A binder for this YCII-related domain-containing protein from Prochlorococcus faces a mixed surface. Greasy isoleucine and phenylalanine side chains lie among charged groups and exposed backbone, and covering the former risks cutting the latter off from water. This series of nanobody variants compared ways of handling that mixture. Every structure and binding verdict was computed, not measured.

Target sequence: MPFFVKTEIIKKEYLINNDLKRKIINEHIDWVKKLKKEGINIKSGFLVDELNRPGDGGLLILEMNNYRNALKIIKNDPMIKNDLVEWKLNEWVDPNKSI

Starting nanobody: EVQLVESGGGLVQPGGSLRLSCAASGRTVSDYTMAWYRQAPGKGRELVAGIYGNDPTHYADSVKGRFTISRDNAKNTLYLQMNSLRPEDTAVYYCAAMSAEMYYFSWDDLDDFEYWGQGTLVTVSS

Co-folded model of the target and the binder:
Amino acid sequence: MPFFVKTEIIKKEYLINNDLKRKIINEHIDWVKKLKKEGINIKSGFLVDELNRPGDGGLLILEMNNYRNALKIIKNDPMIKNDLVEWKLNEWVDPNKSI
Amino acid sequence: EVQLVESGGGLVQPGGSLRLSCAASGRTVSDYTMAWYRQAPGKGRELVAGIYGNDPTHYADSVKGRFTISRDNAKNTLYLQMNSLRPEDTAVYYCAAMSAEMYYFSWDDLDDFEYWGQGTLVTVSS
Repeated sequence: MPFFVKTEIIKKEYLINNDLKRKIINEHIDWVKKLKKEGINIKSGFLVDELNRPGDGGLLILEMNNYRNALKIIKNDPMIKNDLVEWKLNEWVDPNKSI
Repeated sequence: EVQLVESGGGLVQPGGSLRLSCAASGRTVSDYTMAWYRQAPGKGRELVAGIYGNDPTHYADSVKGRFTISRDNAKNTLYLQMNSLRPEDTAVYYCAAMSAEMYYFSWDDLDDFEYWGQGTLVTVSS
């Protein structure tokens, strides 16, 4: 089954709003947990630089049958619903898979 | 929800070593991004070292190579090994934690950390 990757970066105006940022990230965390309990193969994490500093955004990996169904799930991400992030959804293609 | 208690502070001569401990209760330390902060008299709190829930570490430039942050999940304890201590390392050292799943934060923004210990005093003096 294909894998999809959602990348995101928080919009600058929300970086300094700790209360909103924390609230919506907590909703995102709960949303991911709910999907895992429903049996969806999903992972959500964040990127750090070579000194292990945060700030390079979030990365979400999702196994789904096609782009349209992956997009339906991703549009329910609280980070996206609340317009906190710039984001992009791509399929990850493993060129060594299969014959 | 998690409680943090620091220990291991004291008086030490320059060049000496100390090991700080931060005992956690209520929750497992691997569920948190954790850090040591310090506050010298008359100054603000500053980062010393941080550790992510899955073990990557970050150090302030002033302590890199001298201090080591580590975690023992079985003992539910965070450690700071401090070697080659200097008078400028004199401070109250604080243990801090936030959810390991929180990701839009800065090591320099103390408001991102939800839980704090009471602090332990380290004095480096002749």

Numbering runs sequentially along each chain, without an antibody scheme. At the start, the nanobody's CDR2 loop lay along the target loop around N52, while CDR3 reached the target's strand residues E8 and F46 and the helix carrying K21, I25 and I29. Each step made one replacement in the best design so far.

The first step was Y103->H in CDR3, where the tyrosine hydrogen-bonded to the target's E8 and lay against I25, F46 and G58. Predicted binding was about unchanged, so tyrosine stayed. Histidine held on to I25 and F46 alone, suggesting that a smaller ring could do much of the job.

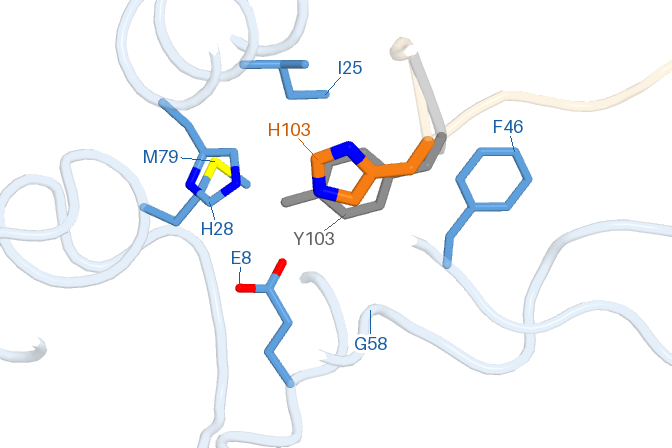
Y103->H, with the old side chain gray, the new one orange, and target residues including E8, I25 and F46 blue. Here and below, any dashes link polar atoms that lie close in one sampled model; some don't hold up in repeat predictions, and the text doesn't count them.

Next door came Y104->H. This tyrosine hydrogen-bonded to the target's E8 and the backbone of I10, in a pocket also lined by I9, K21, I25, G57 and M79. The replacement was predicted to help binding and was carried forward. Histidine kept the E8 bond but gave up the I10 bond and the packing against K21 and M79, while the binder's Y103 gained contact with target H28. A compact polar ring may have let the two neighbors settle better.

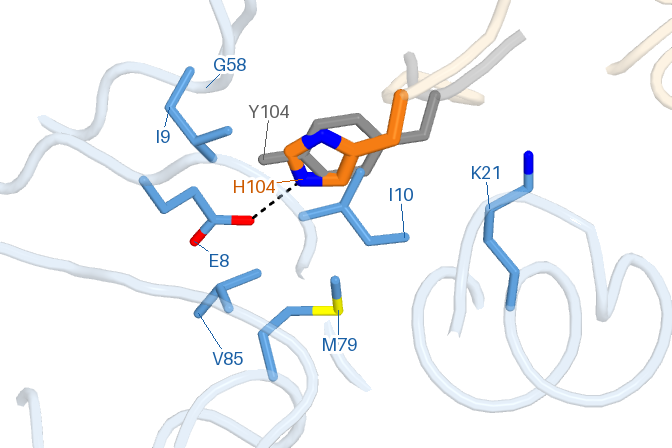
Y104->H among target residues E8, I9, I10, K21 and M79.

In CDR2, Y52->L replaced a ring that rested on the target's F46, V48 and N52 and hydrogen-bonded to the N52 backbone. Carrying leucine, the binder was expected to bind worse than the best design so far. Leucine only grazed F46 and V48, although the binder's P56 moved against N52. The shorter side chain probably lacked the reach, and it had no hydroxyl to offer.

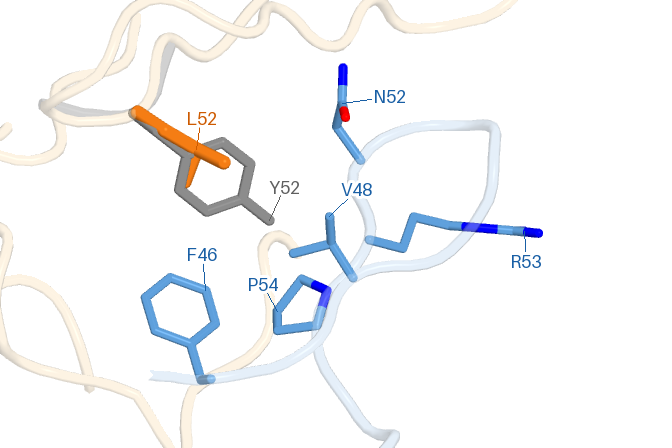
Y52->L beside target residues F46, V48 and N52.

F105->H changed a CDR3 ring that sat against the target's F46 and P54. The prediction placed it far below the best design so far. No reliable bound arrangement emerged, so there were no new contacts to read, but a polar ring plausibly suited this nonpolar patch poorly.

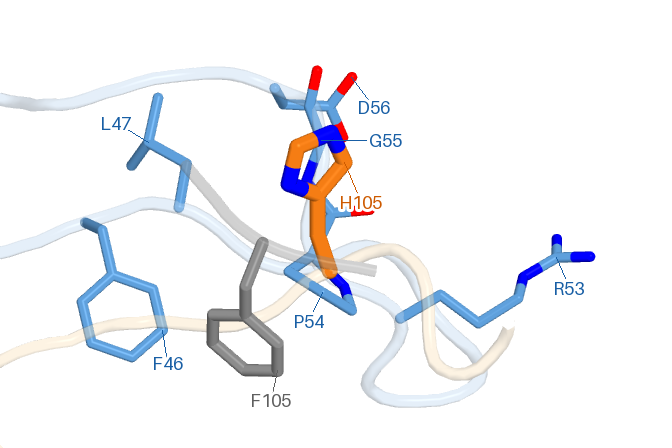
F105->H laid onto the earlier design's pose, near target residues F46 and P54.

H104->F exchanged the histidine that bonded to the target's E8 and, through its own backbone, to K21. Predicted binding was greatly weakened. Phenylalanine still filled the pocket and reached target M79, but both hydrogen bonds vanished, and the binder's Y103 stopped packing against E8. Covering a carboxylate with a ring that cannot donate a hydrogen bond was the likely cost.

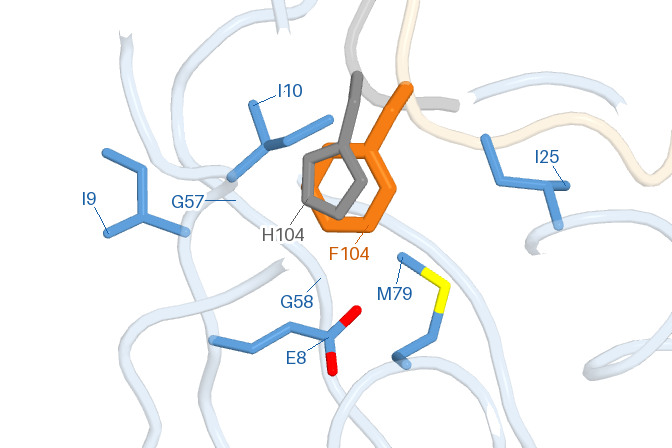
H104->F among target residues E8, I10, I25 and M79.

Y52->A trimmed the CDR2 tyrosine that spanned the target's F46, V48 and N52 to a methyl group. This was predicted to be severely detrimental, and the binder could not be placed on the target with confidence. Together with leucine, the result suggested that the less of this side chain remained, the poorer the anchoring.

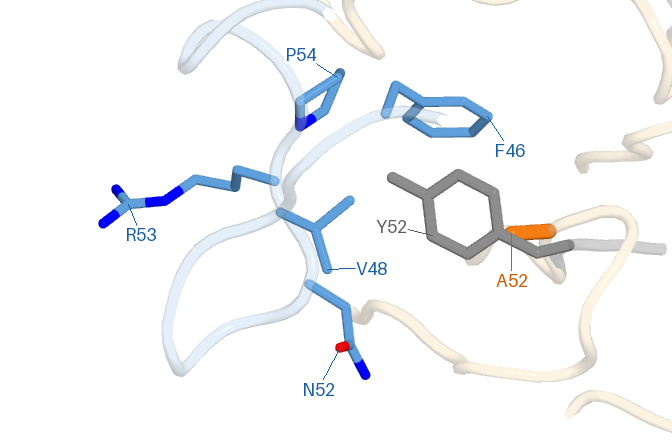
Y52->A laid onto the earlier design's pose, near target residues F46, V48 and N52.

Further along CDR2, P56->L replaced a proline that just brushed the target's N52. With leucine, the binder was expected to bind better, and this became the best design so far. Leucine settled against N52, while the binder's W107 lost its hydrogen bond to that residue's backbone. The added packing may have outweighed the loss, though freeing the backbone from proline could also have helped.

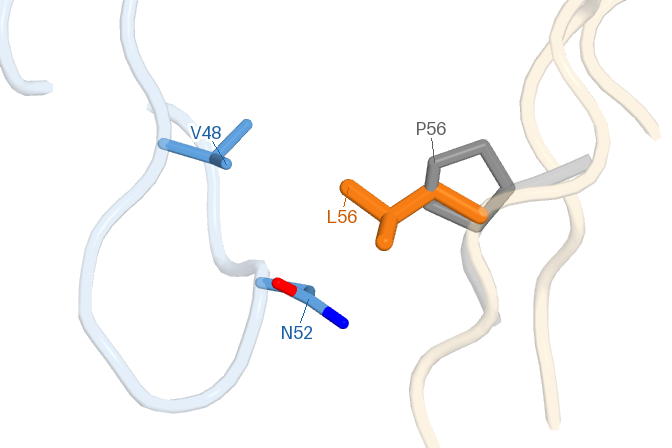
P56->L beside target residues V48 and N52.

E101->F altered a CDR3 glutamate that leaned on the target's I29 and, in this design, formed a salt bridge with K33. It was computed to fall far below the best design so far. Phenylalanine kept I29 but lost the salt bridge. The binder's Y103 shifted from target I25 toward I10, G55 and G57, and its H58 lost packing against target N52 and R53. The bulky, uncharged ring appeared to disturb the wider fit.

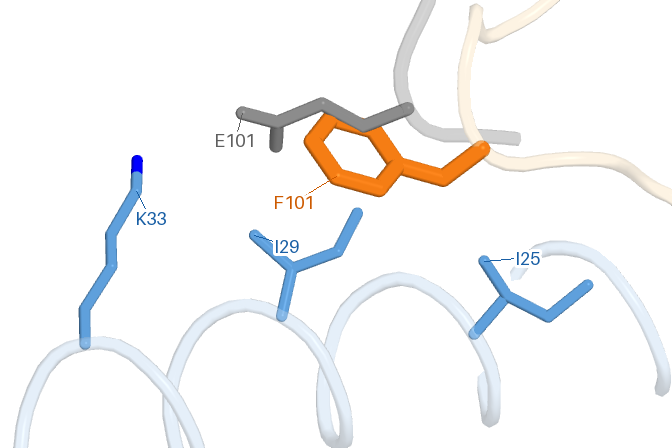
E101->F beside target residues I25, I29 and K33.

Y103->H then returned, now with H104 and L56 in the binder. Here the tyrosine bonded to the target's E8 and touched I25, H28, F46 and G58. Predicted binding improved, and the replacement was kept. This time histidine preserved the E8 bond and nestled against I25, H28, F46 and M79, while the binder's D112 gained a hydrogen bond to target N18. The smaller neighbor at 104 may explain why a once neutral replacement now helped, although position 56 had changed too.

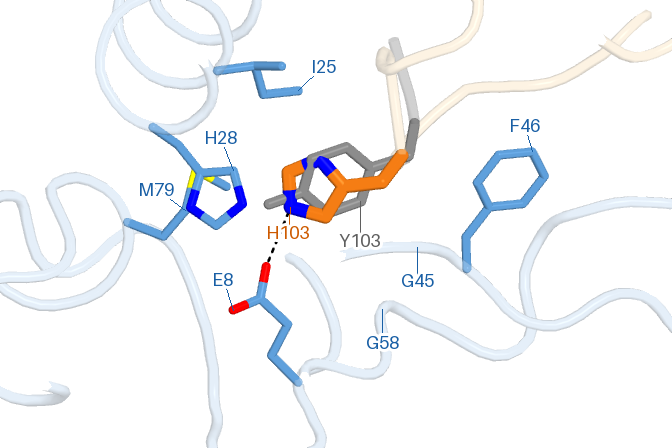
Y103->H among target residues E8, I25, H28, F46 and M79.

Y52->L was also repeated, with the tyrosine still on the target's F46 and V48 and bonded to the N52 backbone. It was again predicted to harm binding. Leucine hardly reached F46 and V48, and the binder's D109 and D112 lost their bonds to target N18. The binder's W107 regained its bond to N52, apparently too little to compensate.

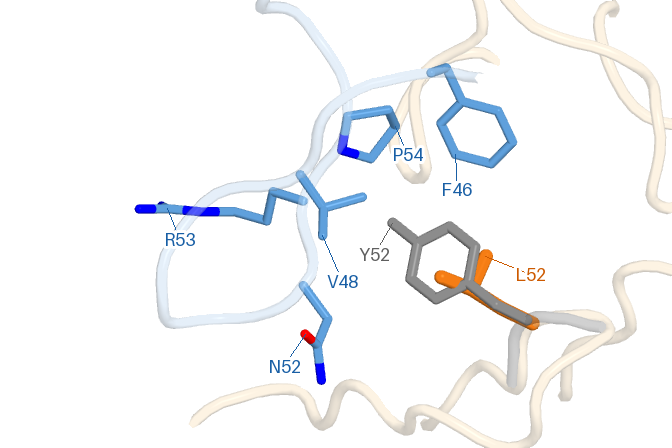
Y52->L near target residues F46, V48, N52 and P54.

L110->P changed a CDR3 residue with no lasting contact to the target. Carrying proline, the binder was expected to bind worse. Proline made no steady contact either, but the binder's nearby D111 and D112 lost their hold on target N18. Its restricted backbone may have reshaped this part of the loop.

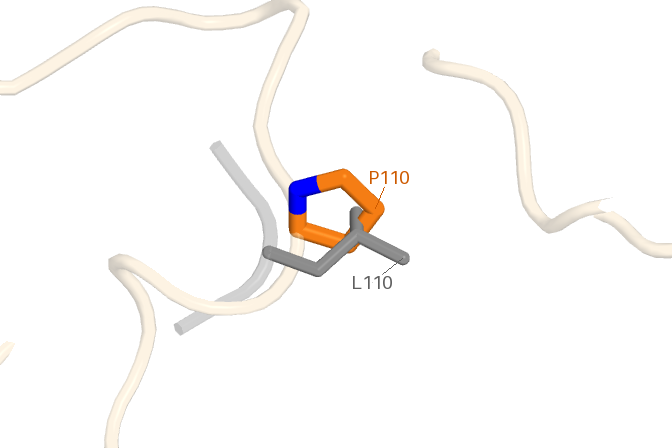
L110->P, with the old binder laid onto the new pose and no target residue close enough to draw.

D55->G removed a CDR2 side chain that likewise had no steady partner on the target. The prediction put it about level with the best design so far, and aspartate stayed. Glycine found no partner, and new packing between the binder's H58 and target L51 brought no evident benefit.

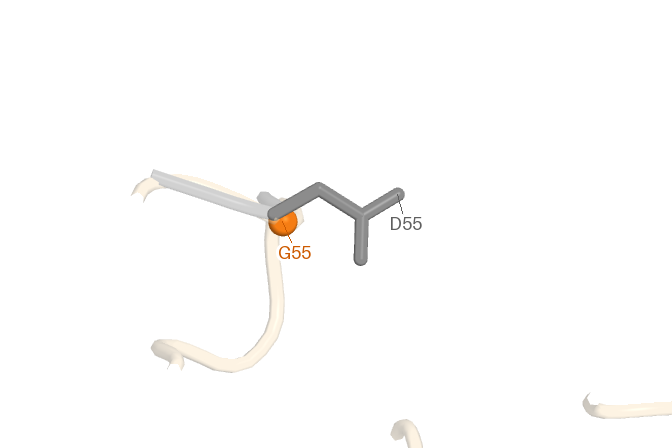
D55->G, with no target residue close enough to draw.

H104->W enlarged the ring that bonded to the target's E8 amid I9, I10, I25 and G57. Predicted binding dropped sharply. Tryptophan kept all of those contacts and added packing against K21, but the binder's H103 lost target I25, H28 and M79. A hydrogen bond donor alone was evidently not enough, and the large ring probably crowded its neighbor.

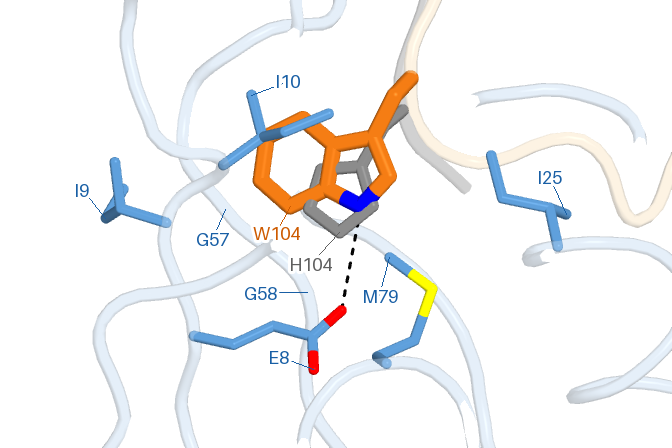
H104->W among target residues E8, I9, I10 and I25.

E101->I replaced the glutamate, whose only steady contact by now was the target's I29. It was predicted to be strongly detrimental. Isoleucine touched both N26 and I29, yet the binder's H103 lost target H28 and M79, and its D109 lost the bond to target N18. With no salt bridge to break this time, a likelier explanation for both replacements at 101 was that hydrophobic side chains shifted CDR3.

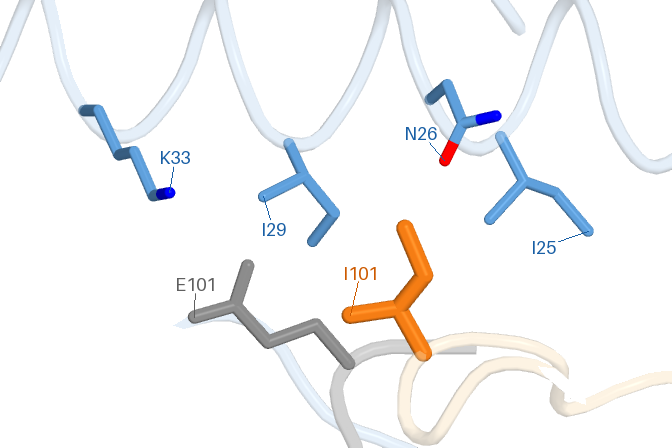
E101->I beside target residues N26, I29 and K33.

E114->D shortened a CDR3 side chain that only skimmed the target's R22. With aspartate, the binder was expected to bind much like the best design so far, so glutamate stayed. A salt bridge to R22 formed, but the binder's M102 came off that arginine, and its H104 and D109 lost bonds to target K21 and N18, respectively. Gains and losses seemed to cancel.

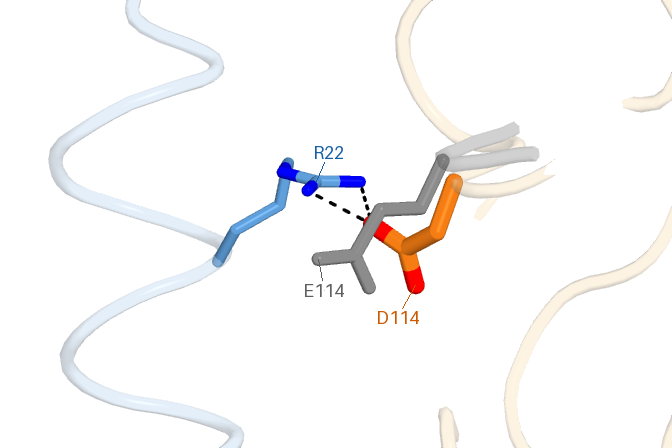
E114->D beside target residue R22.

H103->S removed the ring that bonded to the target's E8 and lay against I25, H28, F46 and M79. The prediction placed it far below the best design so far. Serine made only glancing contacts, and the binder's T57 and H58 lost their grip on the target loop from L51 to R53, despite new contacts for its M98 and E101. Since tyrosine and histidine were both tolerated, this position appeared to need the bulk of a ring.

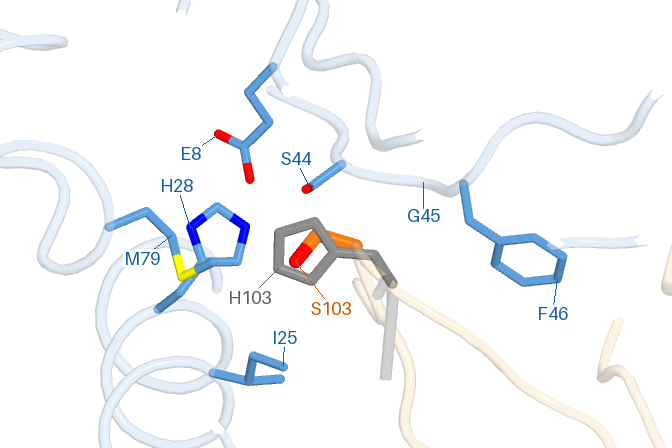
H103->S among target residues E8, I25, H28, F46 and M79.

The best design overall combined P56->L, Y103->H and Y104->H. It was predicted to bind far better than the start, with a confidently modelled interface.

Final nanobody: EVQLVESGGGLVQPGGSLRLSCAASGRTVSDYTMAWYRQAPGKGRELVAGIYGNDLTHYADSVKGRFTISRDNAKNTLYLQMNSLRPEDTAVYYCAAMSAEMHHFSWDDLDDFEYWGQGTLVTVSS

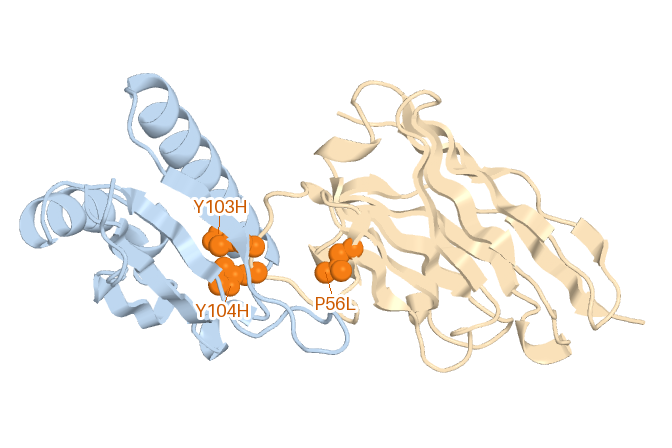
The final complex, with the target pale blue, the binder pale orange and the side chains that differ from the start as orange spheres.

For this target, the predictions favored a row of three rings in the binder's CDR3. Histidines at 103 and 104 shared the target's E8 while packing against nonpolar neighbors, and phenylalanine at 105 covered target F46 and P54. In CDR2, they favored tyrosine at 52, long enough to meet target F46 and V48 and bond to the N52 backbone, with leucine at 56 resting on N52. Glutamate was preferred at 101, and the binder's aspartates at 109, 111 and 112 met the target helix at N18, K21 and R22, though they were never varied.

The predictions argued against shrinking 52, putting a polar ring at 105, removing the ring at 103, or giving 104 a ring that was oversized or unable to hydrogen-bond. They also disfavored hydrophobic side chains at 101 and proline at 110, where the apparent cost fell largely on the contacts of neighboring residues.